The starting design is a 65-residue helical minibinder set against an ankyrin repeat domain-containing protein from Legionellales.

Target: MTLFPKAQRLEILLGQNFSSKTIFHAIAKYPENINNILSLLPEEHWLESFSTQDDAGNTVFHYAAQYPDSFGRILALLSNEQCLEMLKITNNSSSSVLSRVTDDDKNIEMISKRLPLFKIPPKASDRPPLQ

Starting design: SRNFFEDLLDFFEKNKGKKLTYEEVKEEIADIARKYYGDPDDDTLELVEDIADNFRGQSSLTVTN

Here is the predicted structure of the unmutated complex.
Amino acid sequence: MTLFPKAQRLEILLGQNFSSKTIFHAIAKYPENINNILSLLPEEHWLESFSTQDDAGNTVFHYAAQYPDSFGRILALLSNEQCLEMLKITNNSSSSVLSRVTDDDKNIEMISKRLPLFKIPPKASDRPPLQ
Amino acid sequence: SRNFFEDLLDFFEKNKGKKLTYEEVKEEIADIARKYYGDPDDDTLELVEDIADNFRGQSSLTVTN
Repeated sequence: MTLFPKAQRLEILLGQNFSSKTIFHAIAKYPENINNILSLLPEEHWLESFSTQDDAGNTVFHYAAQYPDSFGRILALLSNEQCLEMLKITNNSSSSVLSRVTDDDKNIEMISKRLPLFKIPPKASDRPPLQ
Repeated sequence: SRNFFEDLLDFFEKNKGKKLTYEEVKEEIADIARKYYGDPDDDTLELVEDIADNFRGQSSLTVTN
């Protein structure tokens, strides 16, 4: 039985490497490439792709959080409930996606507006050192 | 219309099960990137390396040193 081209393509897009990373982890910092690759992935697989954790426990969002344009683009594709779930995911160092968001007023404002009951931690530069 | 990732996926589908060296994979990705982004600048070369590195150890592909 031969796989259809779309099934084989899906296998590649969702496949994990030796570090358990998908291609989405690799391109997390490139905002235009995120849009282009998502056009090839059926929407029912988007949340699975964004929630996949690599060997460090990081999702695409942990890496994208340092790149405001990538981060904003991915969040804009998700419902408010999906955003809340993604922002709470912690890696193996107990670092949540939200804790890694850089100081970008657009993304902080968007999160505050969409998730008003979700408390946004202070900016990393304003936080006391971890004890 | 076609984008970089459609050609990229075609390349990996065509070579499923083949043993490719990392340098071979990187060169092919760079050739595809030239088609869509022109002569590579540092950012494009970084993208090419990030993608090539990611396919080390994917179960559907064998990328060797």

All structures and outcomes here come from computation, and none was measured in the laboratory.

The binder's first helix lays F5, L9 and F12 on a hydrophobic patch that includes target I12, L13, I23, I27 and I37, while its D10 and E13 pair with target R9. The third helix runs from target K29 and Y30 to the target loop spanning G15 to F18. Each design below is built on the best design so far and compared with it. Mutations always refer to the binder.

## Design 1

Q: Binder Y37 hydrogen-bonds to target N33, and binder L47 rests against target Y30 and N33. What does Y37H/L47N do?

A: It is predicted to be deleterious. H37 makes no lasting contact, while N47 stays on Y30 and hydrogen-bonds to N33. That bond may not repay the loss of leucine's nonpolar surface and tyrosine's reach.

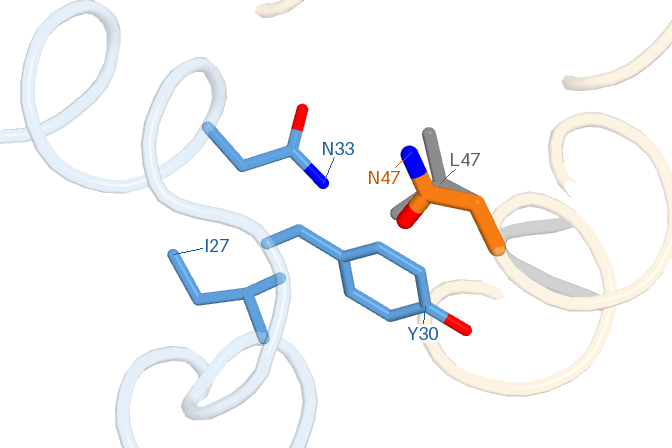
L47N beside target I27, Y30 and N33, with the old side chain gray, the new one orange and target residues blue. The close-ups each come from a single predicted structure, whose polar contacts are dashed; a bond that most other predictions lack is treated as absent in the text.

## Design 2

Q: Binder L9 sits among target R9, I12, L13 and L40, and binder G57 only grazes the target loop. How does L9Q/G57F fare?

A: Predicted affinity is far lower, and no reliable binding pose emerges. A polar glutamine in the hydrophobic patch is a plausible cause, though G57F may contribute.

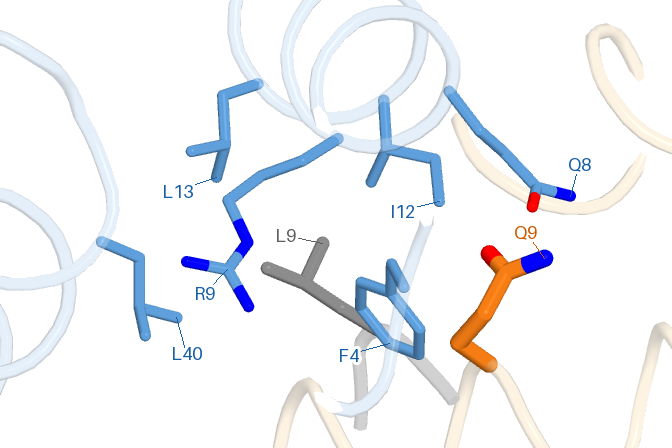
L9Q with target R9, I12, L13 and L40.

## Design 3

Q: Binder E13 forms a salt bridge with target R9, and binder Q58 hydrogen-bonds to the backbone of target G15. What follows from E13K/Q58I?

A: The pair is expected to reduce affinity. K13 touches target F4 instead, I58 lacks the hydrogen bond, and binder D10 also loses R9. A positive charge beside that arginine may be unwelcome.

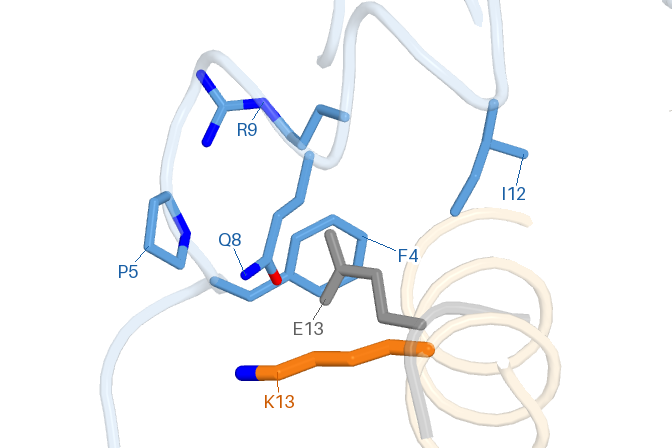
E13K with target F4, Q8 and R9.

## Design 4

Q: In the first helix, binder E6 touches target L40 and binder F12 touches target I12. What about E6P/F12E?

A: This is predicted to be strongly deleterious, leaving the binder's placement uncertain. Proline could distort the helix, and glutamate puts a charge where a nonpolar ring was. Either might suffice.

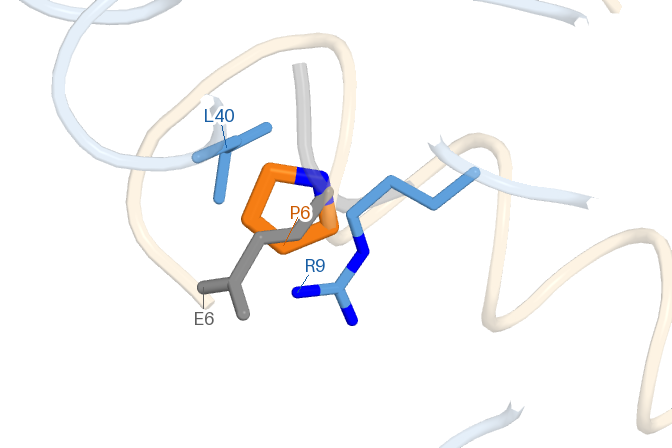
E6P with target R9 and L40.

## Design 5

Q: E13S/L47V shortens the binder side chains that meet target R9 and target Y30 and N33, respectively. What is the effect?

A: Predicted affinity is lower. S13 trades R9 for target F4, and V47 keeps Y30 but loses N33. Valine's shorter reach and weaker helix preference may matter.

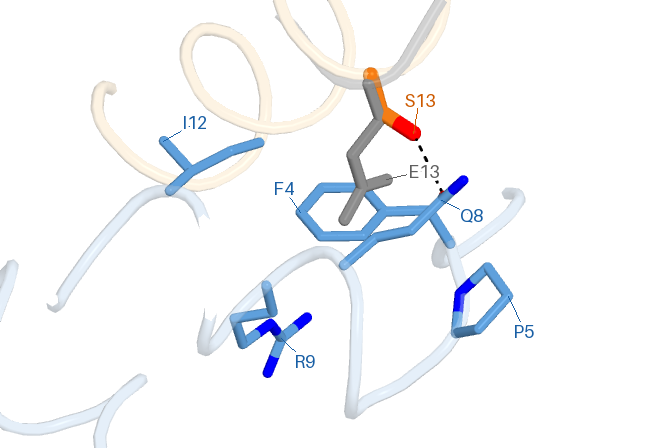
E13S with target F4, Q8 and R9.

## Design 6

Q: Binder N54 touches target A26, and binder R56 shares a backbone hydrogen bond with target F18. How does N54L/R56A compare?

A: It is expected to reduce affinity. L54 spreads over target N17, K21, T22, I23 and A26, and the F18 bond passes to binder G57. Binder F12 and L47 lose some packing, but the contacts offer no clear explanation.

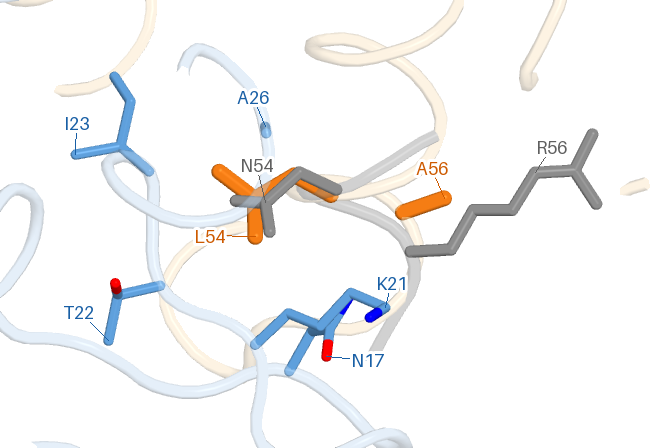
N54L/R56A with target N17, K21, T22, I23 and A26.

## Design 7

Q: Binder E46 pairs with target K29, and binder Q58 bonds to target G15. What happens when E46D/Q58N trims each by one carbon?

A: The change is predicted to be neutral. N58 keeps the G15 bond, while D46 gives up K29 and makes a backbone hydrogen bond with target Y30. The salt bridge therefore seems replaceable.

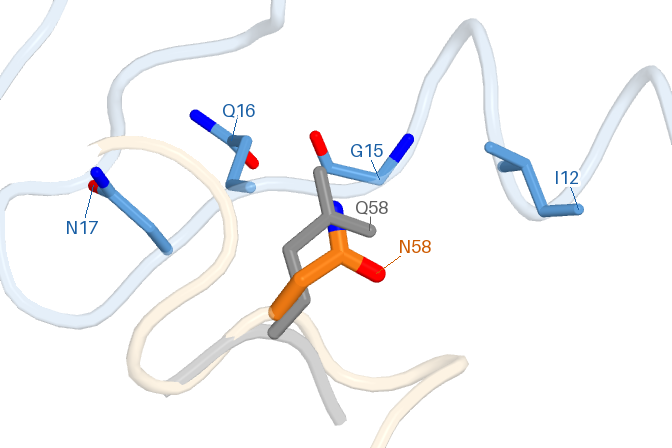
Q58N with target G15, Q16 and N17.

## Design 8

Q: Binder N54 lies against target A26, and binder Q58 against target G15 and N17. What does N54F/Q58L bring?

A: It is predicted to be beneficial and becomes the best design so far, so both mutations carry forward. F54 covers target N17, K21, T22, I23 and A26, and L58 meets target I12, G15 and Q16. Binder G57 now bonds to the backbone of target F18. Burying more nonpolar surface probably helps, but leucine reached the same residues from position 54 in design 6, so shape or the accompanying mutation must also count.

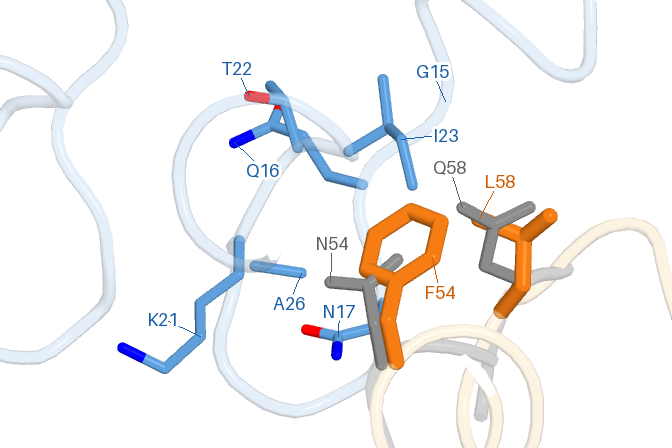
N54F/Q58L with target G15, Q16, N17, K21, T22, I23 and A26.

## Design 9

Q: Binder E6 touches target L40, and binder G57 holds the backbone of target F18. How does E6V/G57V perform?

A: Predicted affinity is much lower. Both contacts survive and V57 adds packing on target N17 and F18, although binder N3 loses its hydrogen bonds. The contacts explain little; valine's branching may strain these helical positions.

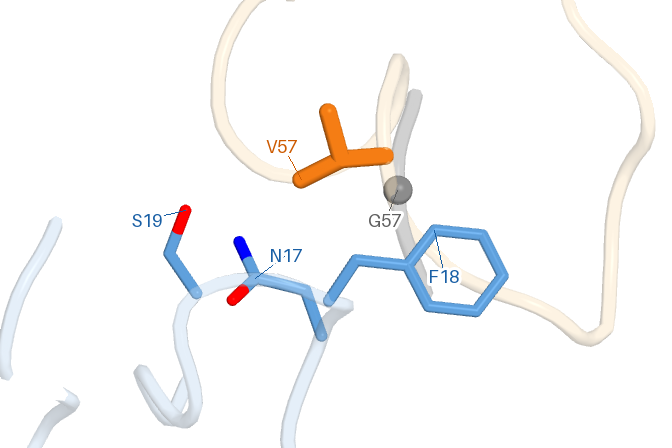
G57V with target N17, F18 and S19.

## Design 10

Q: Binder N3 hydrogen-bonds to target N36 and S39, and binder F54 covers the surface around target I23. What comes of N3T/F54E?

A: The pair is expected to reduce affinity sharply, and no dependable pose is found. Glutamate probably suits the partly nonpolar site poorly, though N3T may share the blame.

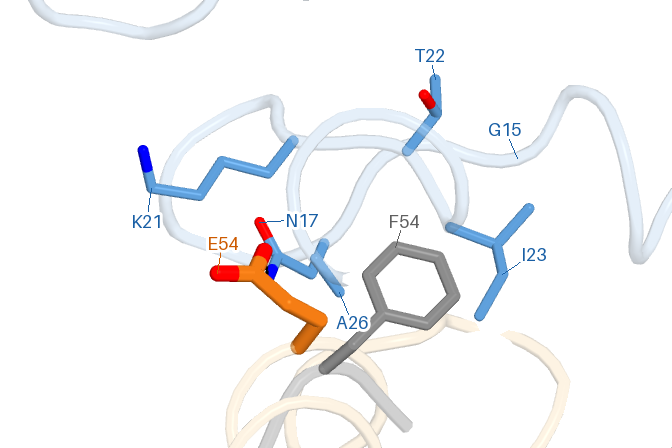
F54E with target N17, K21, T22, I23 and A26.

## Design 11

Q: Binder E13 now leans on target Q8, and binder F54 both packs and makes a backbone hydrogen bond with target N17. What does E13Y/F54P do?

A: It is predicted to be highly deleterious, with no trustworthy docking arrangement. Proline removes the ring and may bend the third helix. The tyrosine's part is unknown.

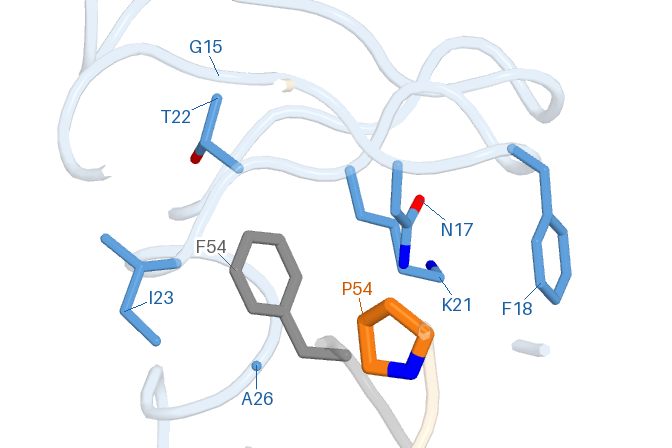
F54P, laid onto the earlier design's pose, with target N17, F18, I23 and A26.

## Design 12

Q: Binder F5 nestles among target I23, I27, N33, N36 and I37, while binder F54 spans target N17 to A26. What about F5W/F54M?

A: Predicted affinity drops. W5 hydrogen-bonds to N33 but leaves N36, and M54 stops packing against target N17 and K21. Tryptophan may be too bulky, or methionine may cover too little.

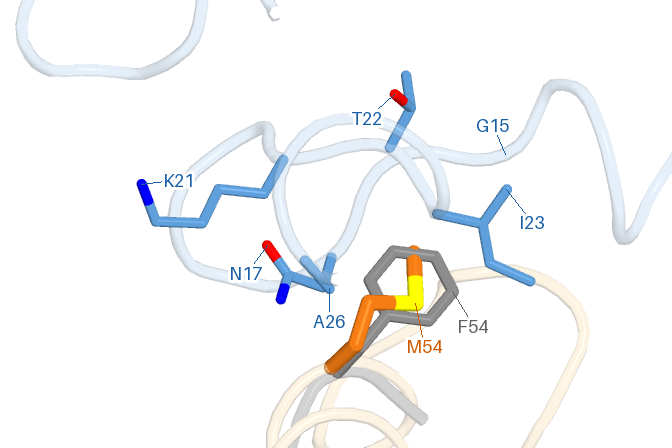
F54M with target N17, K21, T22, I23 and A26.

## Design 13

Q: Binder D10 pairs with target R9, and binder L47 lies on target Y30 and N33. How does D10L/L47D turn out?

A: A large reduction in affinity is expected. L10 finds no stable partner, D47 hydrogen-bonds to Y30 but leaves N33, and binder Y37 loses N33 too. Removing a salt bridge and charging a packing position could both be costly.

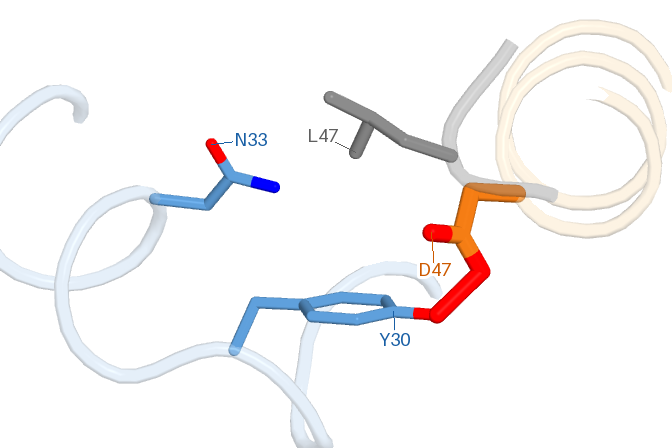
L47D with target Y30 and N33.

## Design 14

Q: Binder E13 touches target Q8, and binder G57 bonds to target F18. What is the result of E13S/G57W?

A: Predicted affinity is essentially unchanged. S13 touches target F4, and W57 keeps the backbone bond while packing against F18. Position 57 apparently has room for a large ring, which suggests that L9Q was the main problem in design 2.

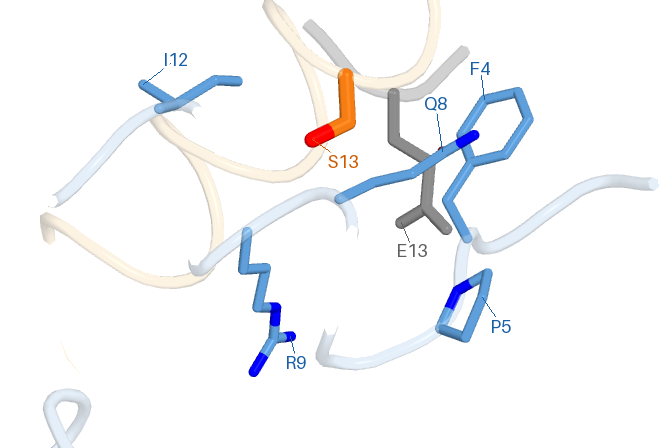
E13S with target F4, P5, Q8 and R9.

## Design 15

Q: Binder I51 touches target I27, and binder L58 touches target I12, G15 and Q16. How does I51F/L58F fare?

A: It is predicted to be deleterious. F51 adds target Y30 and F58 adds target N17, but binder F5 loses I27 and binder L47 loses target N33. The larger rings may displace their neighbors.

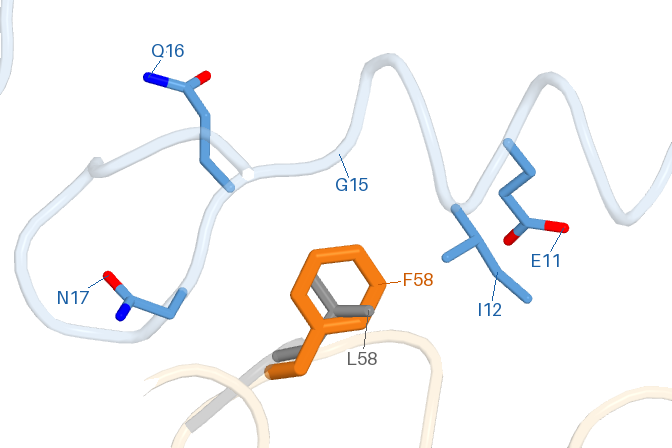
L58F with target I12, G15, Q16 and N17.

## Design 16

Q: Binder N3 bonds to target N36 and S39, and binder L47 meets target Y30 and N33. What follows from N3D/L47I?

A: Predicted affinity is lower. D3 hardly reaches N36, I47 retains only Y30, and binder Y37 loses its bond to N33. As with valine, branching near the backbone may fit position 47 less well than leucine does.

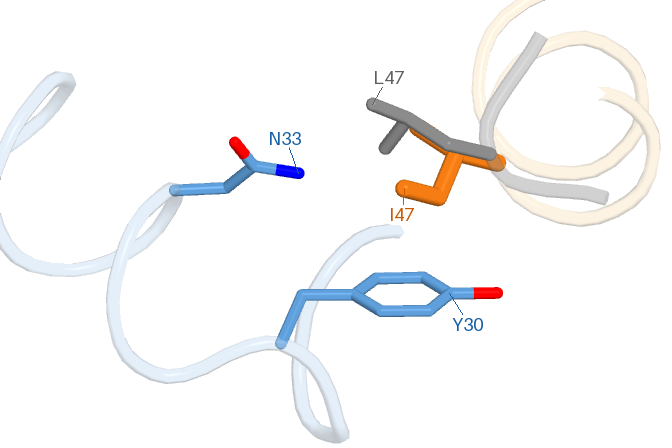
L47I with target Y30 and N33.

## Design 17

Q: Binder F5 sits by target I23, I27 and I37, and binder L9 by target R9, I12 and L13. What does F5M/L9I do?

A: It is expected to enhance affinity, and both mutations join the best design so far. M5 keeps the phenylalanine's partners, while I9 exchanges I12 for target I37 and L40. Binder K16 pairs with target E11, and binder N3 loses its hydrogen bonds. Flexible methionine and isoleucine may fit the patch more closely together, though neither is tested alone.

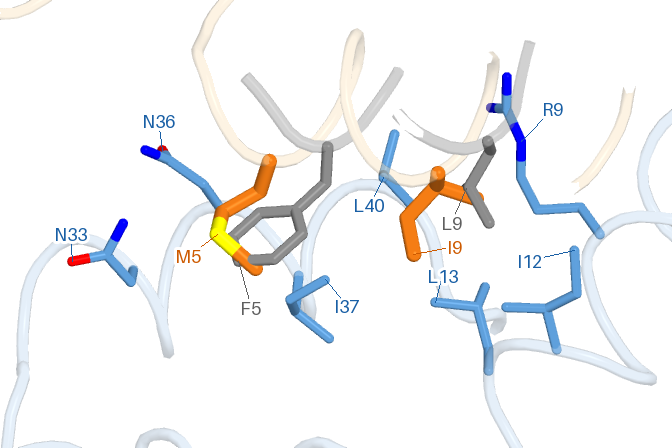
F5M/L9I with target R9, L13, N33, I37 and L40.

## Design 18

Q: Binder E13 touches target Q8 and pairs with target R9, and binder F55 lies on target I12 and I23. What about E13D/F55Y?

A: The pair is predicted to be neutral and is not kept. Y55 preserves the ring's contacts. D13 loses R9, but binder E6 takes up a salt bridge there, perhaps compensating.

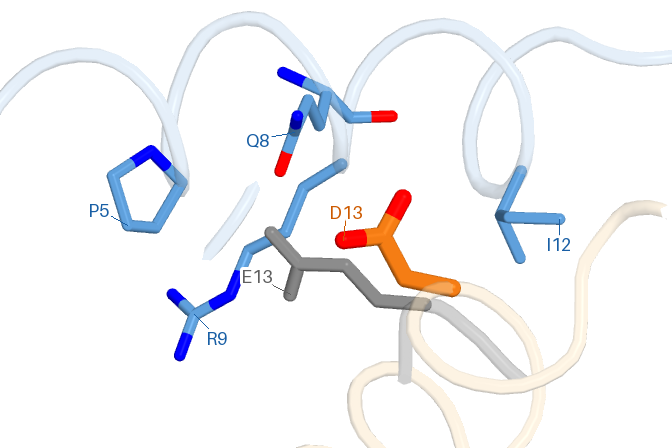
E13D with target Q8, R9 and I12.

## Design 19

Q: Binder F54 and F55 share target I23, and F55 also meets target I12. How does F54Y/F55K compare?

A: It is expected to reduce affinity. Y54 keeps its packing and adds a hydrogen bond to the backbone of target G15, but K55 has no persistent contact, and binder M5 loses target I23 and I27. Replacing a ring with a charge beside the isoleucines is the likelier cause.

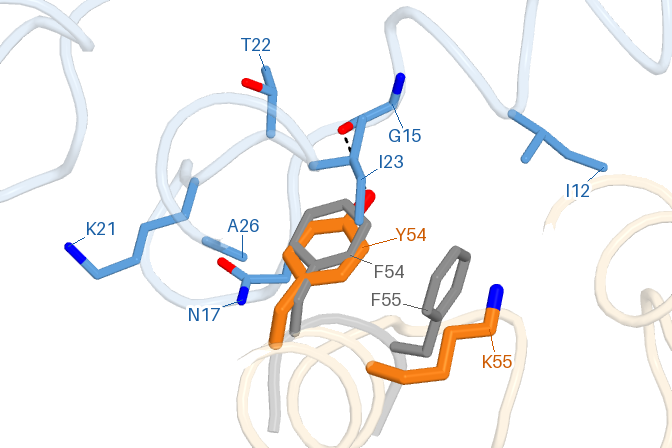
F54Y/F55K with target I12, G15, N17, I23 and A26.

## What the target wants

The overall best is design 17, carrying F5M/L9I/N54F/Q58L. Its predicted affinity is far higher than the starting design's, and its interface is modelled with confidence.

Final design: SRNFMEDLIDFFEKNKGKKLTYEEVKEEIADIARKYYGDPDDDTLELVEDIADFFRGLSSLTVTN

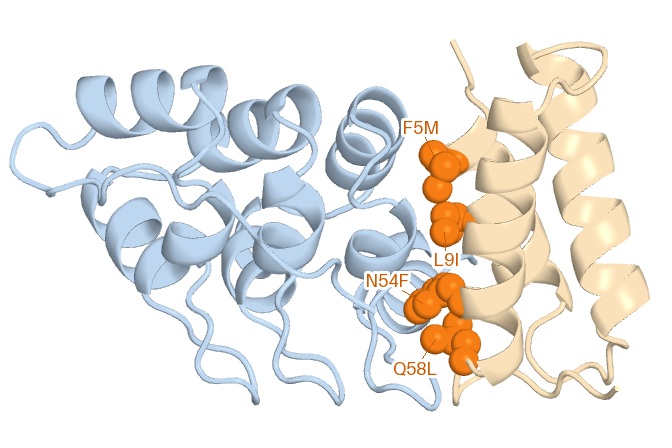
The final complex, with the target pale blue, the binder pale orange and side chains that differ from the start as orange spheres.

The predictions favor nonpolar side chains of well-matched size across the target's isoleucine-rich face: binder M5 and I9 in the first helix, I51 against target I27, and an aromatic ring at 55 against target I12 and I23. They also favor binder F54 and L58 along the target loop, and binder L47 against target Y30 and N33, since every design replacing that leucine fared worse.

Around this core, binder D10 facing target R9 and Y37 bonding to target N33 appear worth keeping. Binder positions 13, 46 and 57 tolerate some substitutions.

The predictions argue against polar or charged residues at binder positions 9, 12, 47, 54 and 55, prolines in the contact helices, valines at 6 and 57 together, and extra bulk at 5, 51 and 58. Because the mutations came in pairs, these single-position lessons remain inferences.